Q: The target is the DUF4398 domain-containing protein from Ectothiorhodosinus mongolicus: MTAPVQEMSNARQTIQAARDAGAKTHAPEMLEQAEQLLQQASQELEEGDYISARNSALKAKQEAIQARQNALQKKQNE

The starting nanobody, numbered sequentially, is: QVQLVETGGGLVQPGGSLRLSCTASGFTFSDKMMTWYRQAPGKQRELVAVIFSRSGKTNYTDSVRGRFTISRDNTKNMVYLQMNSLKPEDTAVYYCNVFLDDSWGQGTQVTVSS

A model of the two together, with the target as the first chain:
Amino acid sequence: MTAPVQEMSNARQTIQAARDAGAKTHAPEMLEQAEQLLQQASQELEEGDYISARNSALKAKQEAIQARQNALQKKQNE
Amino acid sequence: QVQLVETGGGLVQPGGSLRLSCTASGFTFSDKMMTWYRQAPGKQRELVAVIFSRSGKTNYTDSVRGRFTISRDNTKNMVYLQMNSLKPEDTAVYYCNVFLDDSWGQGTQVTVSS
């Protein structure tokens, strides 16, 4: 099992896209959950638990996608 | 605060070589995984290489494996990317980065053209 550096990098980029869409204002709980999951992936990576780190990174990306979508929808309705 | 300065880019012919350097400050360098990313015009920034802090293990995206080598010098707070057998598709702005950190330098342009 190789370290999930690509998955974690993808999650970081998706979190940034959510921030750029206004998720800190419009979907703050989802954004915070995504950030916490990526931090968890980082801790799991340092422990050598690559399966858990990959899973946490994928969940972080999923939360960030949803946060971005919700933020874009709320900005559109303003 | 994290500060990163990339140097060493330039214009090179296909098959040529370049060595990129990154000077890092504002954090405990020896404790951090360091990375190189690149961004070609109209494309998203993509991961190129990673070097782990403790094990020194390296990881590369498939398109550069065997051609690029990431290394670090913890006494100088430097990270390097040796790029050999360069191809036109390697043309991009190259960025060093602390893995998962939000701070970016200006990058250094690499152009591979005949």

A: All structures and binding outcomes here are computed predictions, not measurements.

Q: Does F52V, in the binder's CDR2, cost any binding?

A: Yes, predicted binding falls. F52 rests against the target's A3, V5 and L45, and the variant has no reliable pose. Valine may be too short to span that patch in this arrangement.

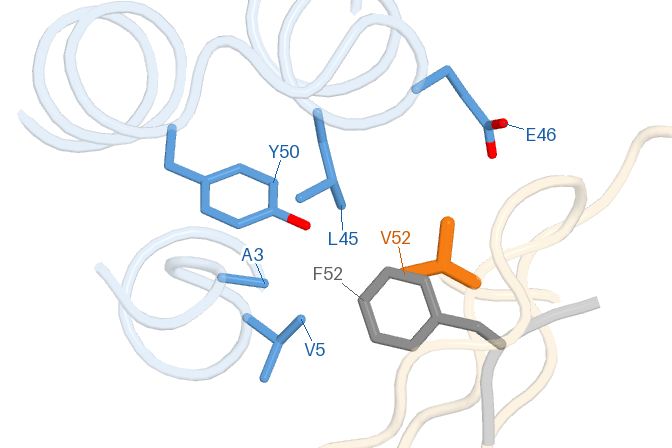
F52V near target A3, V5 and L45, with the old side chain gray, the new one orange and target residues blue. These views use one predicted model apiece and draw its polar contacts as dashes; the text goes by what most predictions agree on, which may be fewer bonds.

Q: Are F99M and D102S, both in CDR3, an improvement or a regression?

A: A large predicted regression. F99 lies against target V5 and M8, while D102 only grazes target R12 and Q16. The variant's placement is uncertain, and neither substitution can be blamed alone.

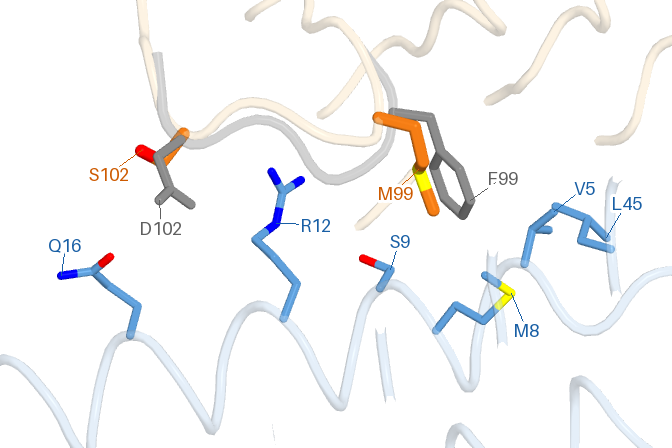
F99M and D102S laid onto the parent's pose, near target V5, M8, R12 and Q16.

Q: Is F52Y worse at binding than the parent sequence?

A: Yes, far worse in the prediction, with no dependable pose. Tyrosine keeps the ring, but its hydroxyl may sit poorly by the target's nonpolar A3, V5 and L45.

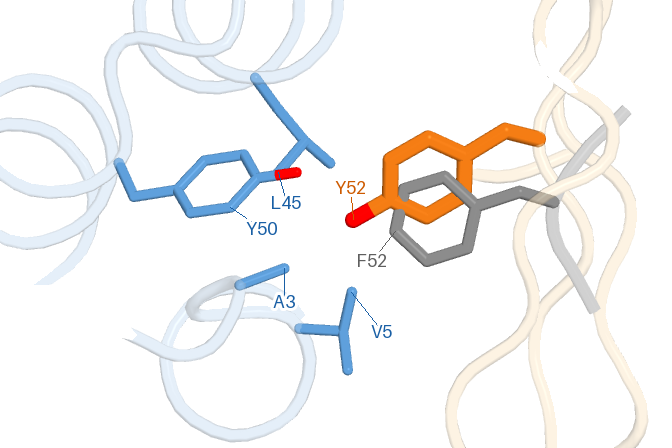
F52Y near target A3, V5 and L45.

Q: Does F52K cost any binding?

A: Yes, predicted binding drops sharply and no clear pose emerges. Burying a charge against that same nonpolar patch is probably costly.

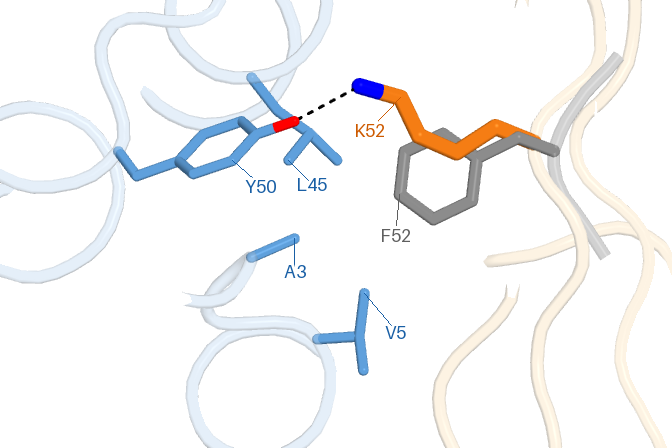
F52K near target A3, V5 and L45.

Q: Is D101F, in CDR3, an improvement or a regression?

A: A predicted regression, without a trustworthy pose. D101 makes a backbone hydrogen bond to target R12. Phenylalanine could in principle keep it, so the contact alone does not explain the loss.

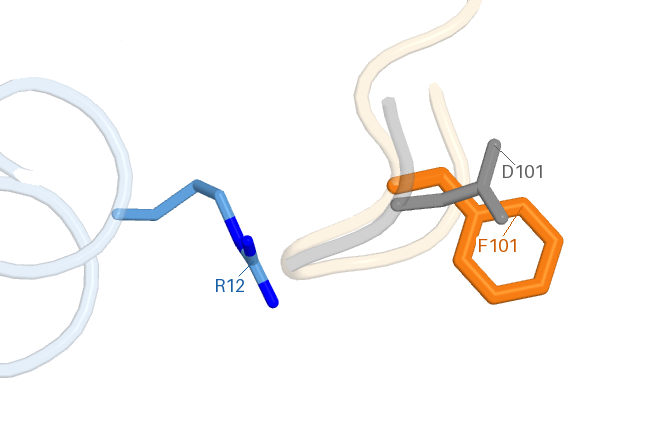
D101F near target R12.

Q: Is V98A, also in CDR3, worse at binding?

A: Yes, it is predicted to be much worse, and its pose is unresolved. V98 hardly reaches target R12, so its role may be to support the loop.

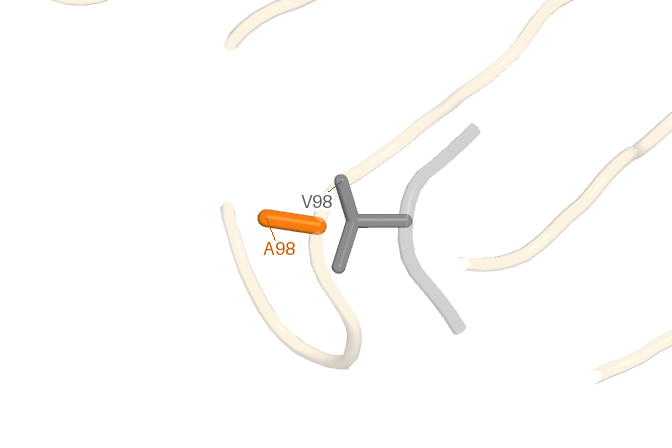
V98A, with no target residue close enough to draw.

Q: Do V50S in CDR2 and L100F in CDR3 cost any binding?

A: Yes, the predicted loss is large, with no convincing pose. V50 meets target V5, and L100 sits against target M8, R12 and L38. Serine may give up nonpolar contact or phenylalanine may crowd its site; the pair cannot tell us which.

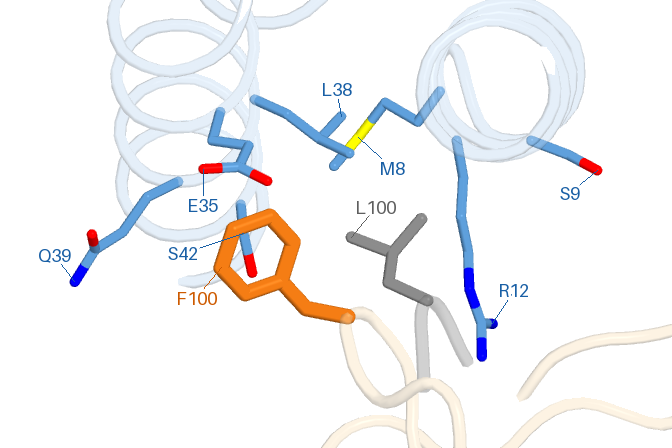
L100F near target M8, R12 and L38.

Q: Are N59M in CDR2 and D102W in CDR3 an improvement or a regression?

A: A predicted improvement, and both enter the parent sequence. The pose shifts. Where N59 met target V5, M59 meets target L45 and Y50. Where D102 only skimmed the surface, W102 lies across target R12, I15, Q16, R19 and E35. Both plausibly bury more surface, and a broad indole suits long arginine and glutamine side chains, but the credit cannot be divided.

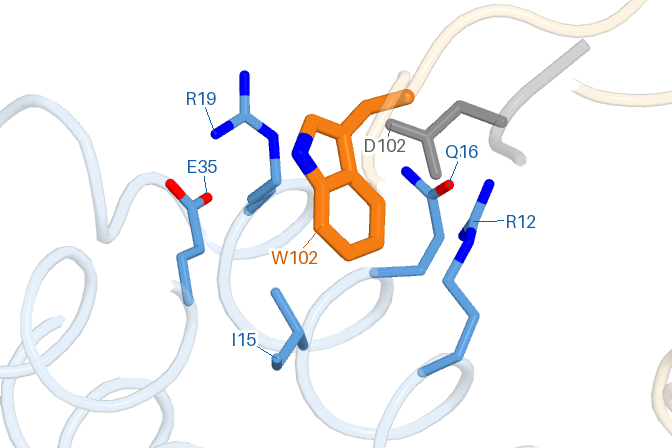
D102W near target R12, I15, Q16, R19 and E35.

Q: Is F52N worse at binding than this parent sequence?

A: Yes, predicted binding is weaker. In the shifted pose F52 presses on target L45 and E46, whereas N52 only brushes E46. The binder's S53 gains a hydrogen bond to target E46, but its S55 loses hold there. Position 52 seems to prefer a nonpolar side chain.

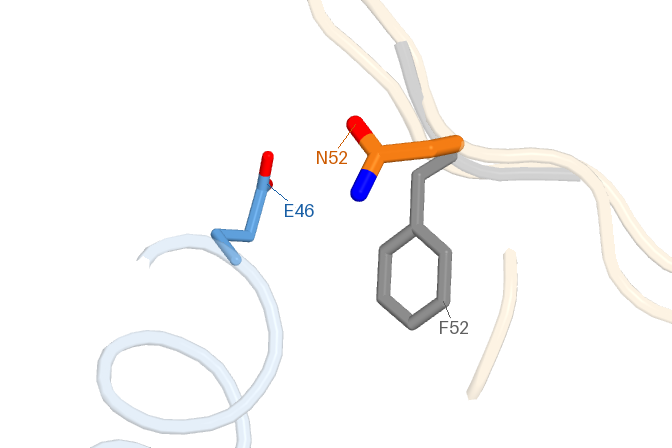
F52N near target E46, with the old binder laid onto the new pose.

Q: Do R54W in CDR2 and F99G in CDR3 cost any binding?

A: Yes, a great deal in the prediction, and no firm pose remains. R54 scarcely meets target E46, while F99 now covers target M8, L38 and S42. Losing that ring is the likelier cause, though it is not isolated.

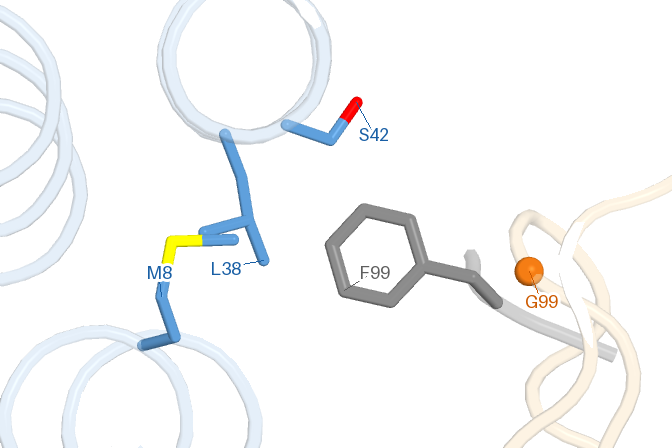
F99G laid onto the parent's pose, near target M8, L38 and S42.

Q: Are R54H and K57R, both in CDR2, an improvement or a regression?

A: A large predicted regression. H54 gains a backbone hydrogen bond to target E46. K57 bonds to the backbone of that glutamate, and R57 reaches the backbone of target L45 as well. These added contacts do not explain the decline.

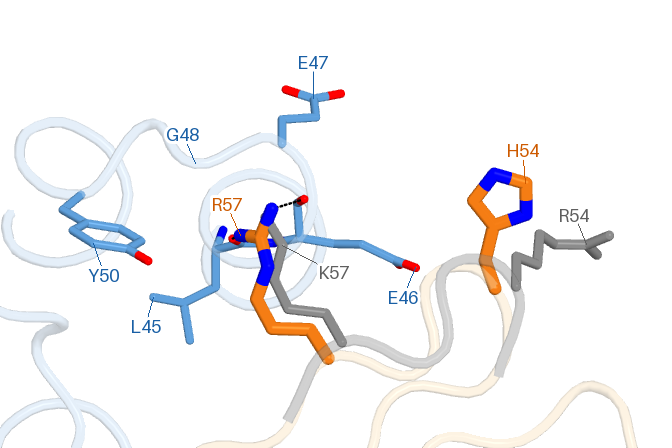
K57R and R54H near target L45, E46 and Y50.

Q: Is the variant with K57D and F99S worse at binding?

A: Yes, far worse as modelled, with no settled pose. Aspartate cannot donate K57's hydrogen bond to the target's E46 backbone, and serine cannot cover target M8 and L38 as F99 does. Either could be responsible.

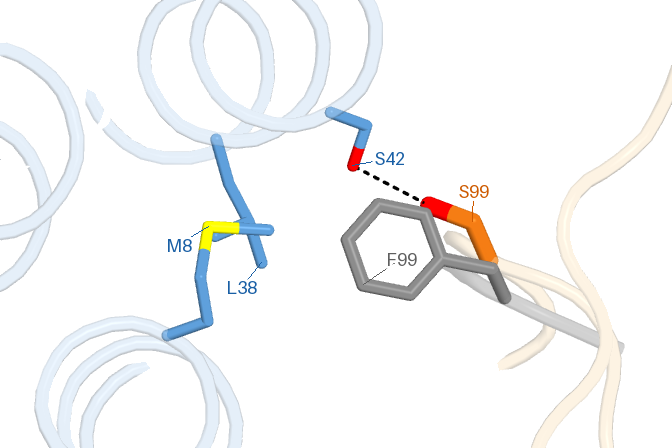
F99S near target M8, L38 and S42.

Q: Do S55R in CDR2 and F99W cost any binding?

A: No, predicted binding roughly holds, and the parent sequence stays. R55 gives up S55's hydrogen bonds to target E46. W99 keeps F99's contacts, reaches target R12 and hydrogen-bonds to target S42. A larger ring appears to fit, though a gain and a loss may be cancelling.

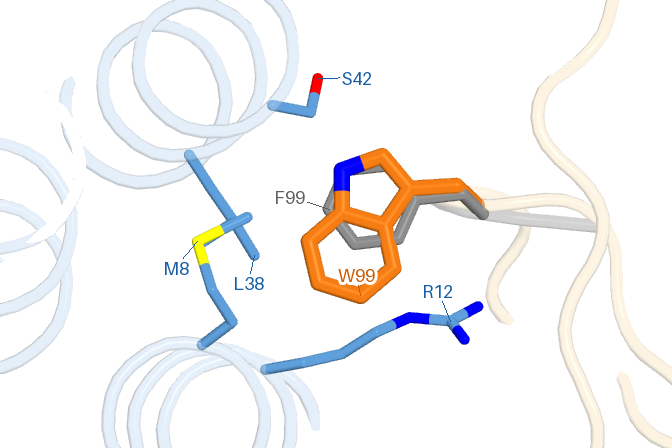
F99W near target M8, R12, L38 and S42.

Q: Is F52V an improvement or a regression on the present parent sequence?

A: A predicted improvement, and it is carried forward. V52 keeps F52's contact with target E46, while the binder's M33 takes over target L45. Binder Y37 gains a hydrogen bond to target S9 and contact with Q13, although binder S55 loses its bonds to target E46. The same substitution hurt earlier, so the pose that comes with M59 and W102 probably changes how much bulk position 52 needs.

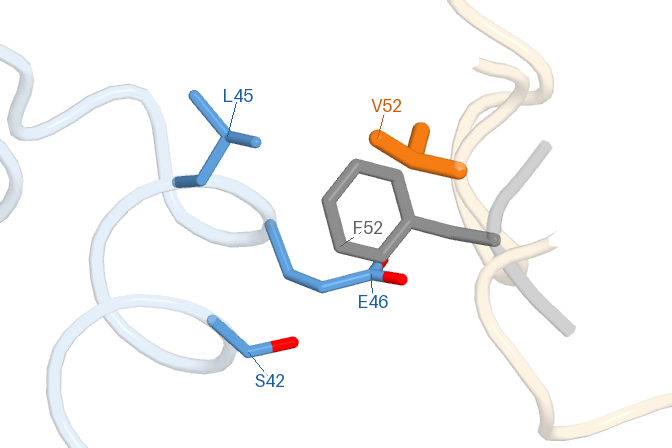
F52V near target S42, L45 and E46.

Q: Is the variant with R54K and L100G worse at binding?

A: Yes, much worse in the prediction. K54 keeps R54's backbone hydrogen bond to target E46 and adds packing. G100 loses L100's contact with target L38 and Q39, and the binder's F99 loses its backbone bond to target R12. Removing leucine may loosen CDR3, but the effects are not separated.

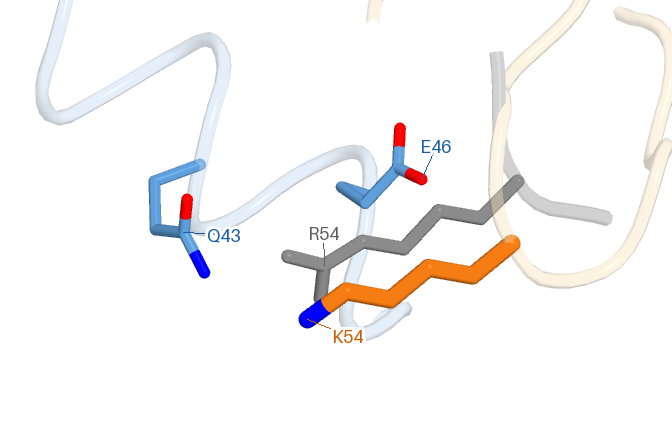
R54K near target Q43 and E46.

Q: Do D31N and M33L, both in CDR1, cost any binding?

A: No, they gain predicted binding and join the parent sequence. Position 31 has no lasting target contact either way. M33 lies against target S42, L45 and E46, whereas L33 only grazes S42 and L45, and binder V52 now meets target L45. Repacking or the removed charge might help, but the contacts give no clear explanation.

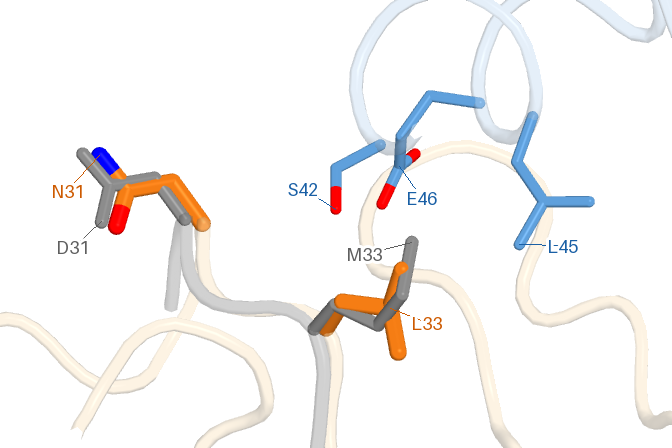
M33L and D31N, with target S42, L45 and E46.

Q: Are L33N and W102Y an improvement or a regression?

A: A large predicted regression, with a shift in pose. N33 gains a hydrogen bond to target E46. Y102, however, touches only target Q16, where W102 also covers R12, I15 and R19 and makes a backbone bond to Q16. That smaller footprint is a plausible cause, though L33N may contribute.

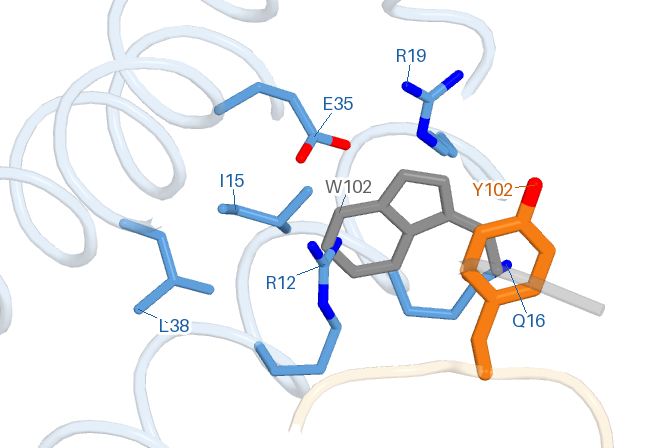
W102Y near target R12, I15, Q16 and R19.

Q: Is the variant with R54T and the CDR3 substitution N97F worse at binding?

A: Yes, predicted binding is far weaker. T54 adds hydrogen bonds to target E46, but F97 merely leans on target R12, to which N97 hydrogen-bonds. Binder Y37 also loses target S9 and Q13. The arginine may need its polar partner, although this pair does not prove it.

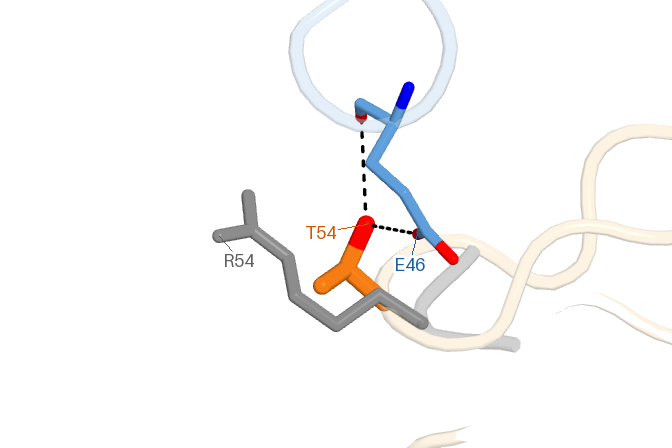
R54T near target E46.

Q: Do V98P and F99G cost any binding?

A: Yes, predicted binding falls steeply. P98 loses V98's faint contact with target R12. G99 gives up F99's packing against target M8, R12 and L38 and its backbone bond to R12. Proline may also distort the loop, so both are suspects.

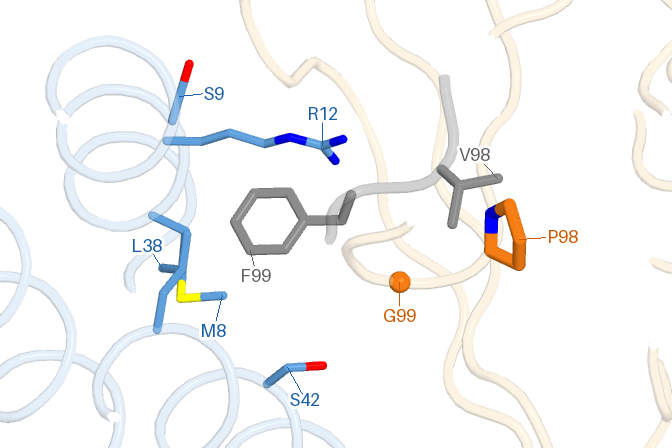
F99G and V98P near target M8, R12 and L38.

Q: Which design comes out best overall?

A: The one carrying D31N, M33L, F52V, N59M and D102W, which has a confidently modelled interface and far better predicted binding than the start: QVQLVETGGGLVQPGGSLRLSCTASGFTFSNKLMTWYRQAPGKQRELVAVIVSRSGKTMYTDSVRGRFTISRDNTKNMVYLQMNSLKPEDTAVYYCNVFLDWSWGQGTQVTVSS

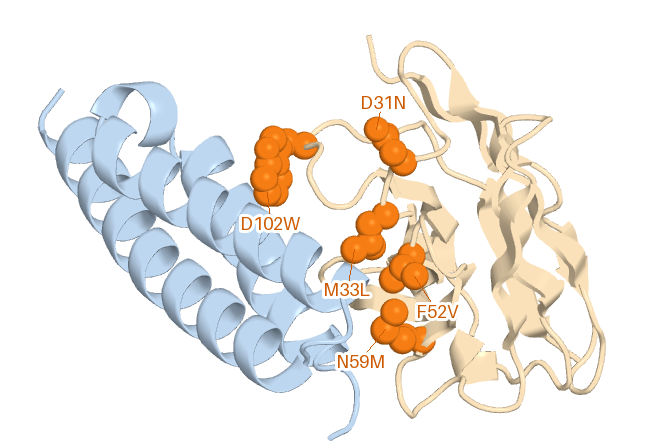
The final complex, with the target pale blue, the binder pale orange and side chains that differ from the start as orange spheres.

Q: What does this target want from a binder?

A: The predictions favor surrounding the target's helical R12 with both polar and aromatic groups. Binder N97 and the backbones of F99 and D101 hydrogen-bond to it, while Y37, F99, W102 and W104 lie against it. Y37 and W104, both in the framework, also bond to target S9 and Q16 respectively.

They favor an aromatic ring at binder position 99 over target M8 and L38, leucine at 100 against target L38 and Q39, and tryptophan at 102 reaching target I15, Q16 and R19. The target's patch of A3, V5 and L45 suits the binder's nonpolar L47, V50, V52 and M59, with the best size at 52 depending on the pose. Beside it, binder S53 and the R54 backbone bond to target E46, and binder K57 bonds to target Y50.

The predictions argue against polar or charged side chains at binder position 52, and against replacing V98 or D101 just because their side chains seem idle. Shrinking 99, 100 or 102 also looks risky, though that evidence comes from paired substitutions. Extra hydrogen bonds to target E46 do not by themselves signal better predicted binding.